Researcher: The target is a DUF2267 domain-containing protein from Methylocystis. Its site is a largely helical, hydrophobic surface, faced by helices 1 and 4 of an 83-residue minibinder.

Target sequence: MEALIKRICESIGVDETVARAAVGHVLAFLQRELPNGPVADLIAKLPGSQEAIAAAASTHAEGLGGALEGLGGLIGGAAGDIMSLVGHLGGIGLGMGQMQKLAHEIFAHAEELVGKENVDKIIEAIPALAPFR

Starting binder: SRRRREILLLILDFLFRMYRRDNDGDDSVARDFRRIRDPLRDGGDDVPDAVADFRDRVDDDDDDDLQFLITLLQIAIRELRRA

In silico complex, binder last:
């Protein structure tokens, strides 16, 4: 977990508190979409990630981010969950460019931890994520 | 349907507002957004063409924020058509 947080801070220029919250929201989204299998394996290889996931689950986005979170519920499916995730990340202060870098860094780190084949399985299960890899 | 169109109009509005927030109130793409919004509001058949035209212009401009935004819009459109 700490290596991932350091990578994110350096890549997108946020402090550790924001990076942890961002990772928490992304992992919570992945766990919601795929509660077992490669996502569970990834989380098991990130000591401390469960605390970040739990904190993210208790957080509500506000302002413009909160509006996008609400619209995610109206869209439904993985697309709706992606919109909700964007709302949460915007709510903690990430811009759209930072969200793209965040996605790239998380997928790159996941490939190092669980292998390209398992990340491929995540994308196969959630095809809407393919453009963000 | 009318419900799907209303949801898409809200998505478009909030994505455009997010772009402006992240880009210091940049209105340079307001015309492009209206080219999608107006047919969508009026029930026109050219929404997919308008979105494709917007993506082509964005790909030429190297604006990563707009590329991200259009990707989100296209994902939402695809999901709402399935429902």
């Amino acid at each position: 977990m700490e290596a991932l947080i350091k990578r994110i801070c350096e890549s997108i220029g946020v402090d550790e508190t924001v990076a942890r919250a961002a990772v928490g929201h992304v992992l919570a989204f992945l766990q919601r979409e795929l509660p077992n299998g490669p996502v569970a394996d990834l989380i098991a290889k990130l000591p401390g990630s469960q605390e970040a996931i739990a904190a993210a689950a208790s957080t509500h986005a506000e302002g413009l981010g909160g509006a996008l979170e609400g619209l995610g519920g109206l869209i439904g499916g993985a697309a709706g969950d992606i919109m909700s995730l964007v709302g949460h990340l915007g709510g903690i202060g990430l811009g759209m460019g930072q969200m793209q870098k965040l996605a790239h860094e998380i997928f790159a780190h996941a490939e190092e931890l669980v292998g390209k084949e398992n990340v491929d399985k995540i994308i196969e299960a959630i095809p809407a994520l393919a453009p963000f890899r | 349907s009318r419900r799907r169109r209303e949801i898409l109009l809200l998505i478009l509005d909030f994505l455009f507002r997010m772009y402006r927030r992240d880009n210091d109130g940049d209105d340079s793409v307001a015309r492009d957004f209206r080219r999608i919004r107006d047919p969508l509001r009026d029930g026109g058949d050219d929404v997919p063409d308008a979105v494709a035209d917007f993506r082509d212009r964005v790909d030429d401009d190297d604006d990563d924020d707009l590329q991200f935004l259009i990707t989100l819009l296209q994902i939402a459109i695809r999901e709402l058509r399935r429902a």

Modeller: Every structure here, and every gain, loss or lack of change, is a computed estimate rather than a measurement.

Researcher: Binder L72 rests against target V86 and F132, while A76, also on helix 4, grazes target I75 and M83. Judge the L72->F, A76->G mutant: does predicted binding drop?

Modeller: Yes, sharply, and no reliable bound arrangement emerges. The ring may crowd the site, or glycine may loosen the helix, but their effects can't be separated. The starting design remains the baseline, our best so far.

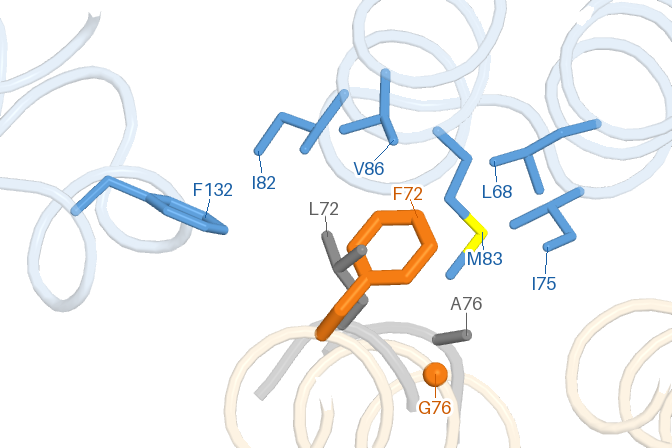
L72->F and A76->G near target M83, V86 and F132, with old side chains gray, new ones orange and target residues blue. Here and below, any dashes link polar atoms that lie close in one sampled model; only those that persist from model to model count as bonds in the text.

Researcher: On helix 1, D22 touches target G95 and hydrogen-bonds to the backbone of target M96. How should D22->Q rank against the baseline?

Modeller: Far above it in predicted binding, so it is kept. Glutamine only brushes target G93 through M96, but contacts shift along the helix, and binder R4 gains a hydrogen bond to target I75's backbone. A longer, neutral side chain may let the helix settle better.

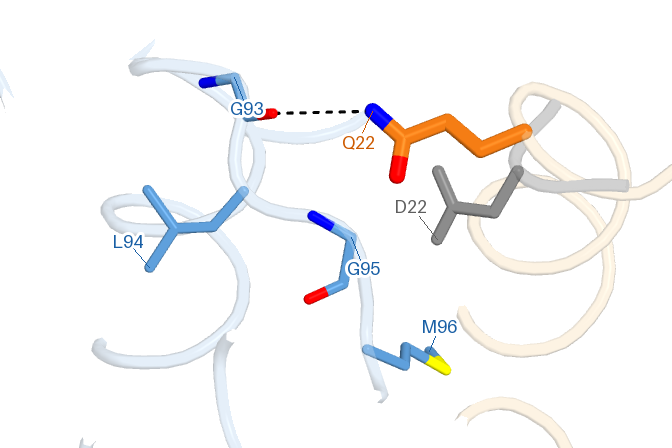
D22->Q beside target G93, L94, G95 and M96.

Researcher: Binder R17, on helix 1, leans on target L64. What does R17->A do?

Modeller: It strengthens predicted binding and joins the baseline. Alanine still touches L64, which perhaps prefers a small nonpolar neighbour to a long charged one.

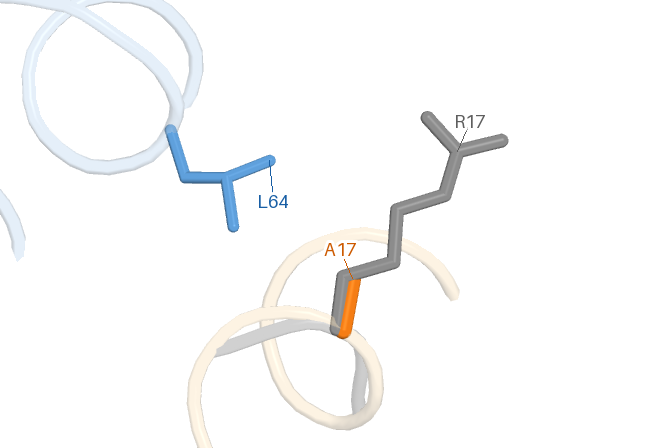
R17->A beside target L64.

Researcher: Nearby, binder Y19 contacts target M96. Tell me plainly whether Y19->F helps or harms.

Modeller: It harms predicted binding badly, so tyrosine stays. Phenylalanine touches target G95, M96 and M99, but binder R4 loses target I75 and binder I7 loses target L71. Removing the hydroxyl seems to alter how the whole helix sits.

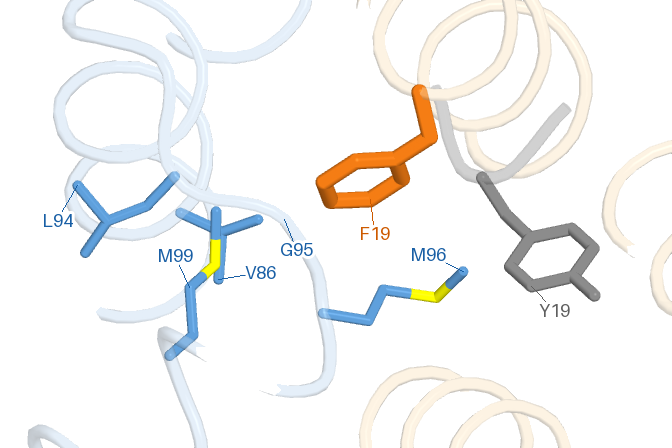
Y19->F near target G95, M96 and M99.

Researcher: Helix 1's F14 covers target L64, A67 and L71, while helix 4's L66 has no lasting target contact. Does the F14->V, L66->A mutant gain or lose affinity?

Modeller: It gains predicted affinity, and both replacements carry forward. Valine meets target L68, binder M18 picks up target L64, and the alanine stays off the target. A smaller residue at 14 may let the helices nest better, though either replacement could be responsible.

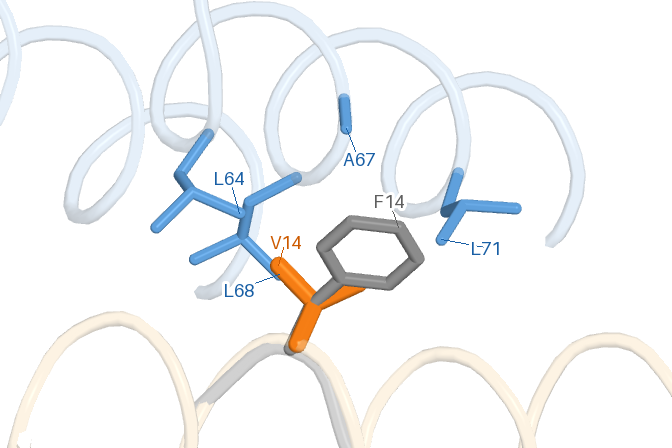
F14->V among target L64, A67, L68 and L71.

Researcher: Binder I11, on helix 1, sits against target L68, L71 and M83. Does binding drop with I11->A?

Modeller: Yes, it is predicted to drop, so isoleucine stays. Alanine retains only L71 and is probably too short to fill that hydrophobic space.

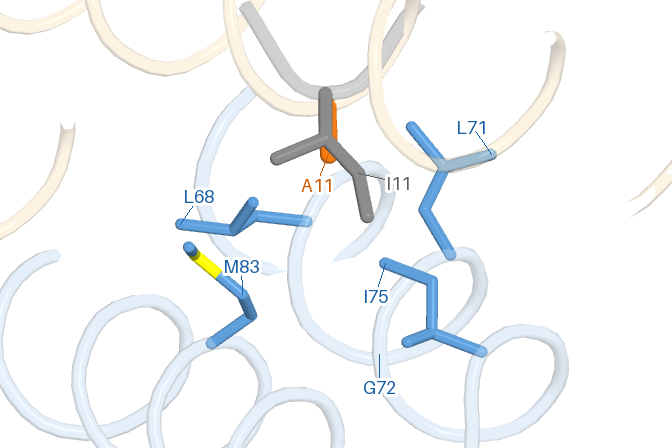
I11->A near target L68, L71 and M83.

Researcher: Neither R5 on helix 1 nor I70 on helix 4 consistently touches the target. Where does the R5->I, I70->A mutant rank?

Modeller: Below the baseline in modelled binding, so it is set aside. Neither new residue engages the target, and the contacts don't explain the loss.

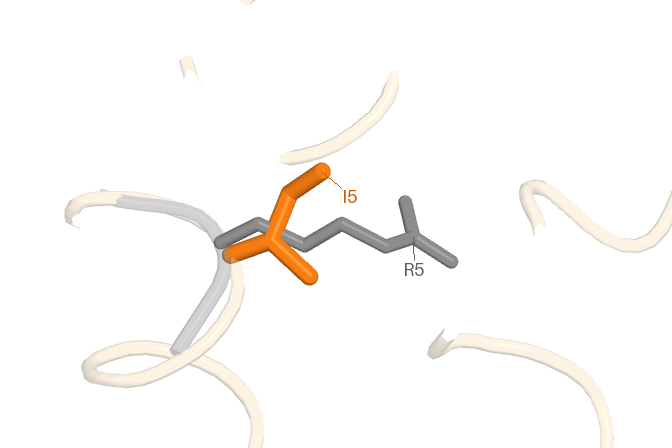
R5->I, with no target residue near enough to show.

Researcher: The binder's own I75, on helix 4, touches target A79, I82, M83 and F132. What does I75->L do?

Modeller: Nothing notable; predicted binding holds steady and the baseline stands. Leucine loses F132 but keeps the others, so its similar hydrophobic bulk apparently suffices.

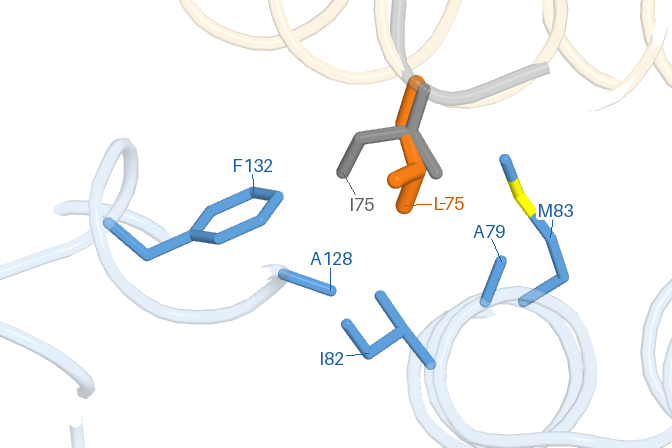
Binder I75->L near target A79, I82, M83 and F132.

Researcher: One turn away, binder T71 lies against target P131 and F132. Does T71->N help or harm?

Modeller: Neither, really, in the predictions, so threonine stays. Asparagine keeps both partners, suggesting that either small polar residue fits.

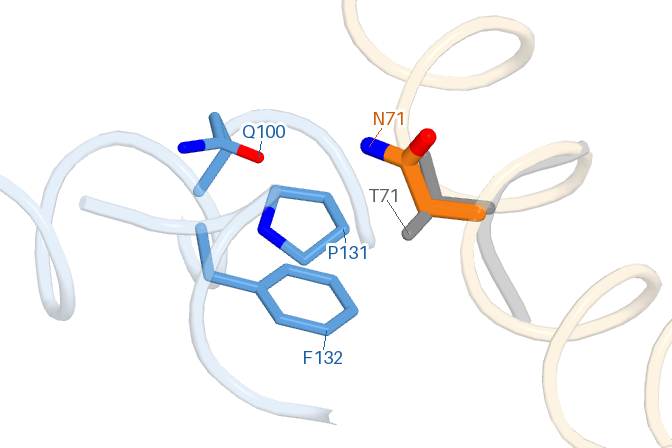
T71->N near target Q100, P131 and F132.

Researcher: Binder Q74, on helix 4, has no regular partner on the target. Does Q74->E gain or lose affinity?

Modeller: Neither; predicted affinity is conserved, and the baseline is unchanged. Glutamate also stays clear of the target, which may be why its charge matters little.

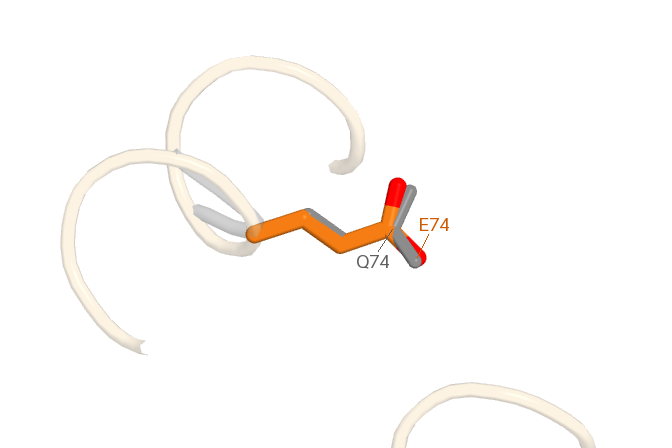
Q74->E, with no target residue near enough to show.

Researcher: Pair T71->N, beside target P131 and F132, with A76->L, where alanine just grazes target M83. Does binding drop?

Modeller: No, it is predicted to hold steady, and neither replacement is adopted. Asparagine keeps its partners and leucine settles against M83, but binder Q22 loses the hydrogen bonds it makes in the current baseline to the backbone of target L94 and M96. These changes may cancel.

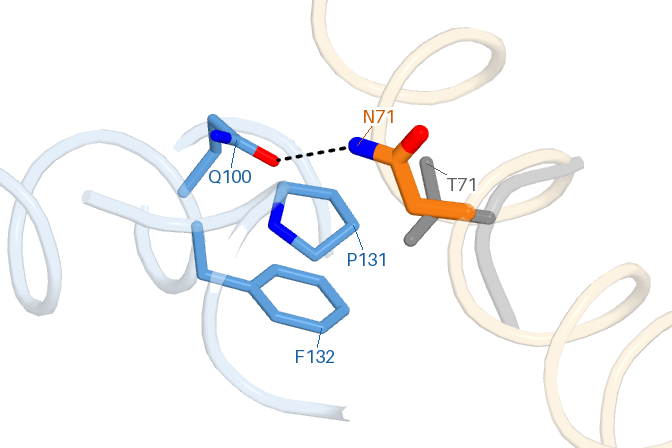
T71->N in the paired mutant, near target Q100, P131 and F132.

Researcher: On helix 4, D64 skims target G97 and K101, and F68 contacts target M96, M99, Q100 and F132. How should the D64->E, F68->I mutant rank?

Modeller: Level with the baseline in predicted binding, so neither is kept. The longer glutamate forms a salt bridge with K101, while isoleucine loses M99. The bridge brings no net benefit, perhaps because water competes for the charges.

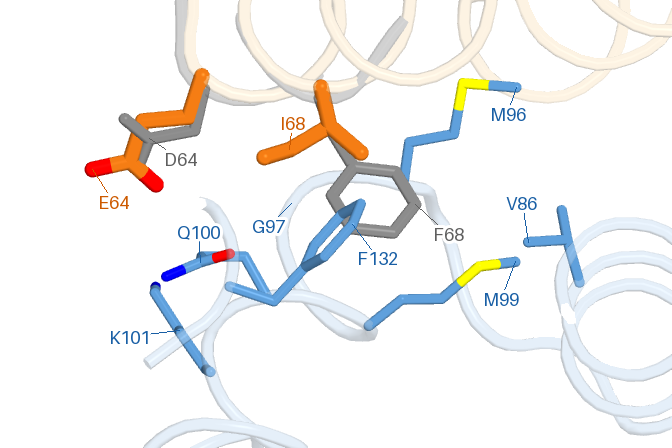
D64->E and F68->I near target M96, M99, Q100, K101 and F132.

Researcher: Next door, binder L69 touches target M96. What does L69->F do?

Modeller: It weakens predicted binding, so leucine stays. The ring still meets M96, but binder D65 no longer lies against that methionine, suggesting that the extra bulk disturbs the local fit.

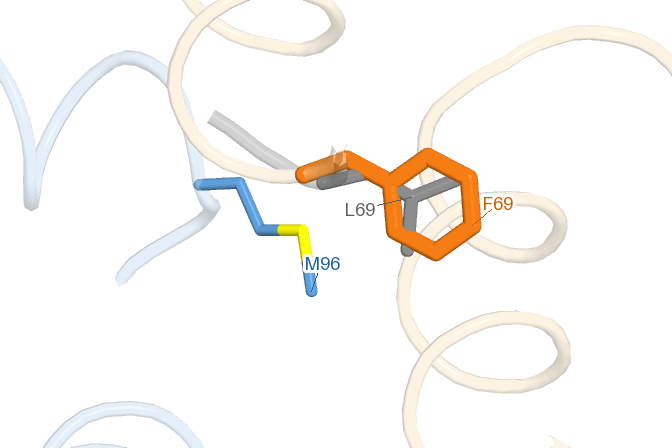
L69->F beside target M96.

Researcher: Return to binder F68, against target M96, M99, Q100 and F132. Does F68->V help or harm?

Modeller: Neither, by the computed estimate, and the baseline stands. Valine keeps only M96 and Q100. Together with the isoleucine mutant, this suggests that the ring is dispensable.

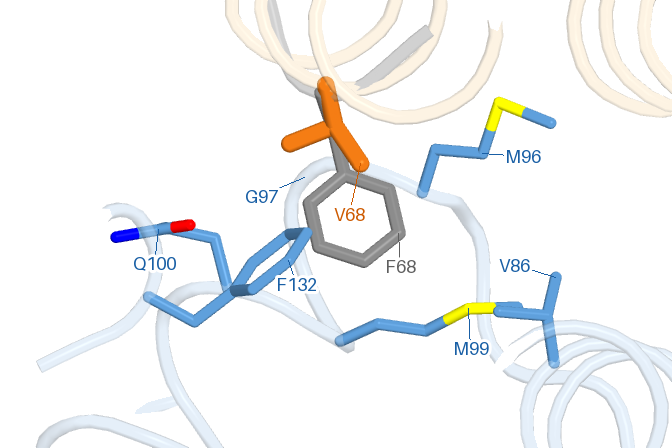
F68->V near target M96, M99, Q100 and F132.

Researcher: Early in helix 1, R4 rests on target I75 and hydrogen-bonds to its backbone. Does R4->M gain or lose affinity?

Modeller: It loses a great deal of predicted affinity and is dropped. Methionine finds no stable contact, binder I7 loses target L71 and I75, and binder L8 loses that isoleucine too. Methionine's side chain can't donate the hydrogen bond, which probably anchors this end of the helix.

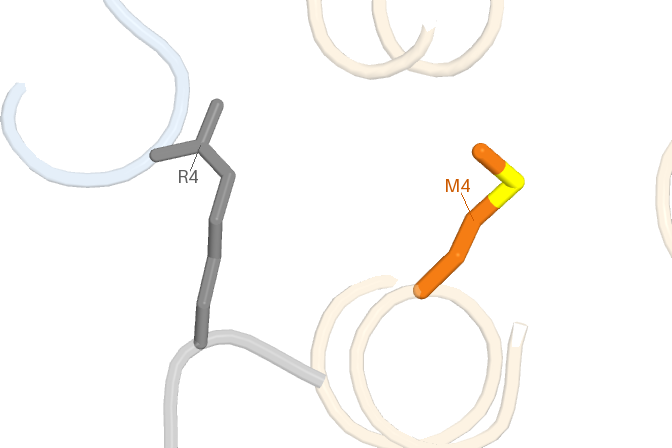
R4->M, with the old binder overlaid on the new pose and no target residue near enough to show.

Researcher: Further along that helix, M18 contacts target L64 and L68. Judge M18->L: does binding drop?

Modeller: No, predicted binding holds steady, and methionine stays. Leucine touches target M96 instead, apparently trading one hydrophobic patch for another.

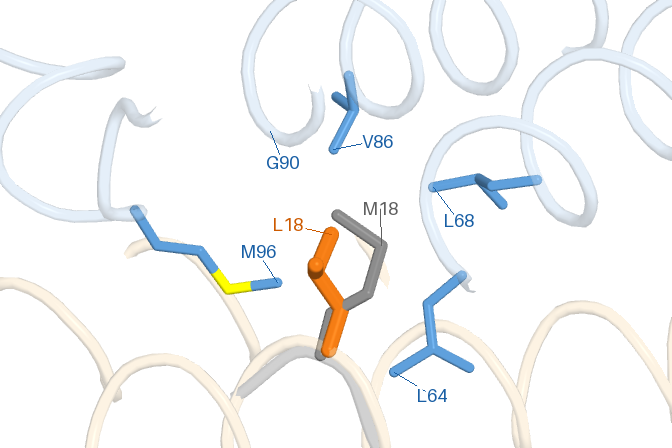
M18->L near target L64, L68 and M96.

Researcher: Which design is best overall?

Modeller: The one carrying D22->Q, R17->A, F14->V and L66->A. Its predicted binding is far better than the start's, and its interface is modelled with confidence.

Final binder: SRRRREILLLILDVLFAMYRRQNDGDDSVARDFRRIRDPLRDGGDDVPDAVADFRDRVDDDDDDDAQFLITLLQIAIRELRRA

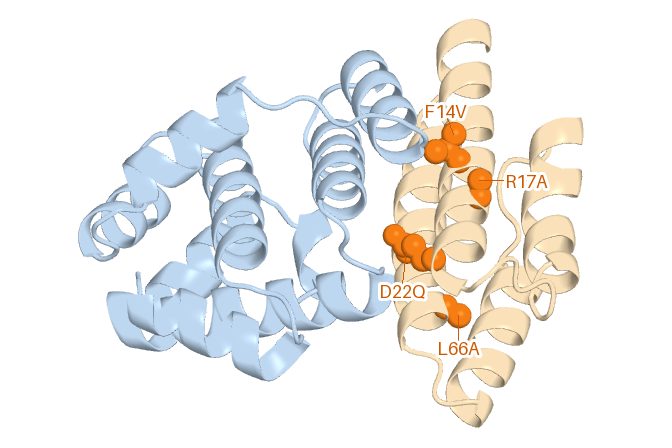
The final complex, with the target pale blue, the binder pale orange and side chains that differ from the start as orange spheres.

Researcher: What does this target want from a binder?

Modeller: The predictions favor two hydrophobic helical faces with polar anchors. On helix 1, I7, I11, V14 and L15 together cover target L68, L71, I75 and M83. Position 11 favors isoleucine's bulk, 17 prefers alanine to arginine, and valine works at 14, at least alongside L66->A. At the ends, binder R4 and Q22 hydrogen-bond to the target's backbone, and binder position 19 favors tyrosine.

On helix 4, F68, L69, L72 and I75 together cover target M83, V86, M96 and F132. Smaller branched side chains are tolerated at binder position 68, asparagine at 71, and leucine at 75, as well as at 18 on helix 1.

The predictions argue against losing the arginine at 4 or the hydroxyl at 19, shrinking 11 to alanine, or putting phenylalanine at 69. They also disfavor L72->F with A76->G, and R5->I with I70->A, even though that pair lies outside the interface.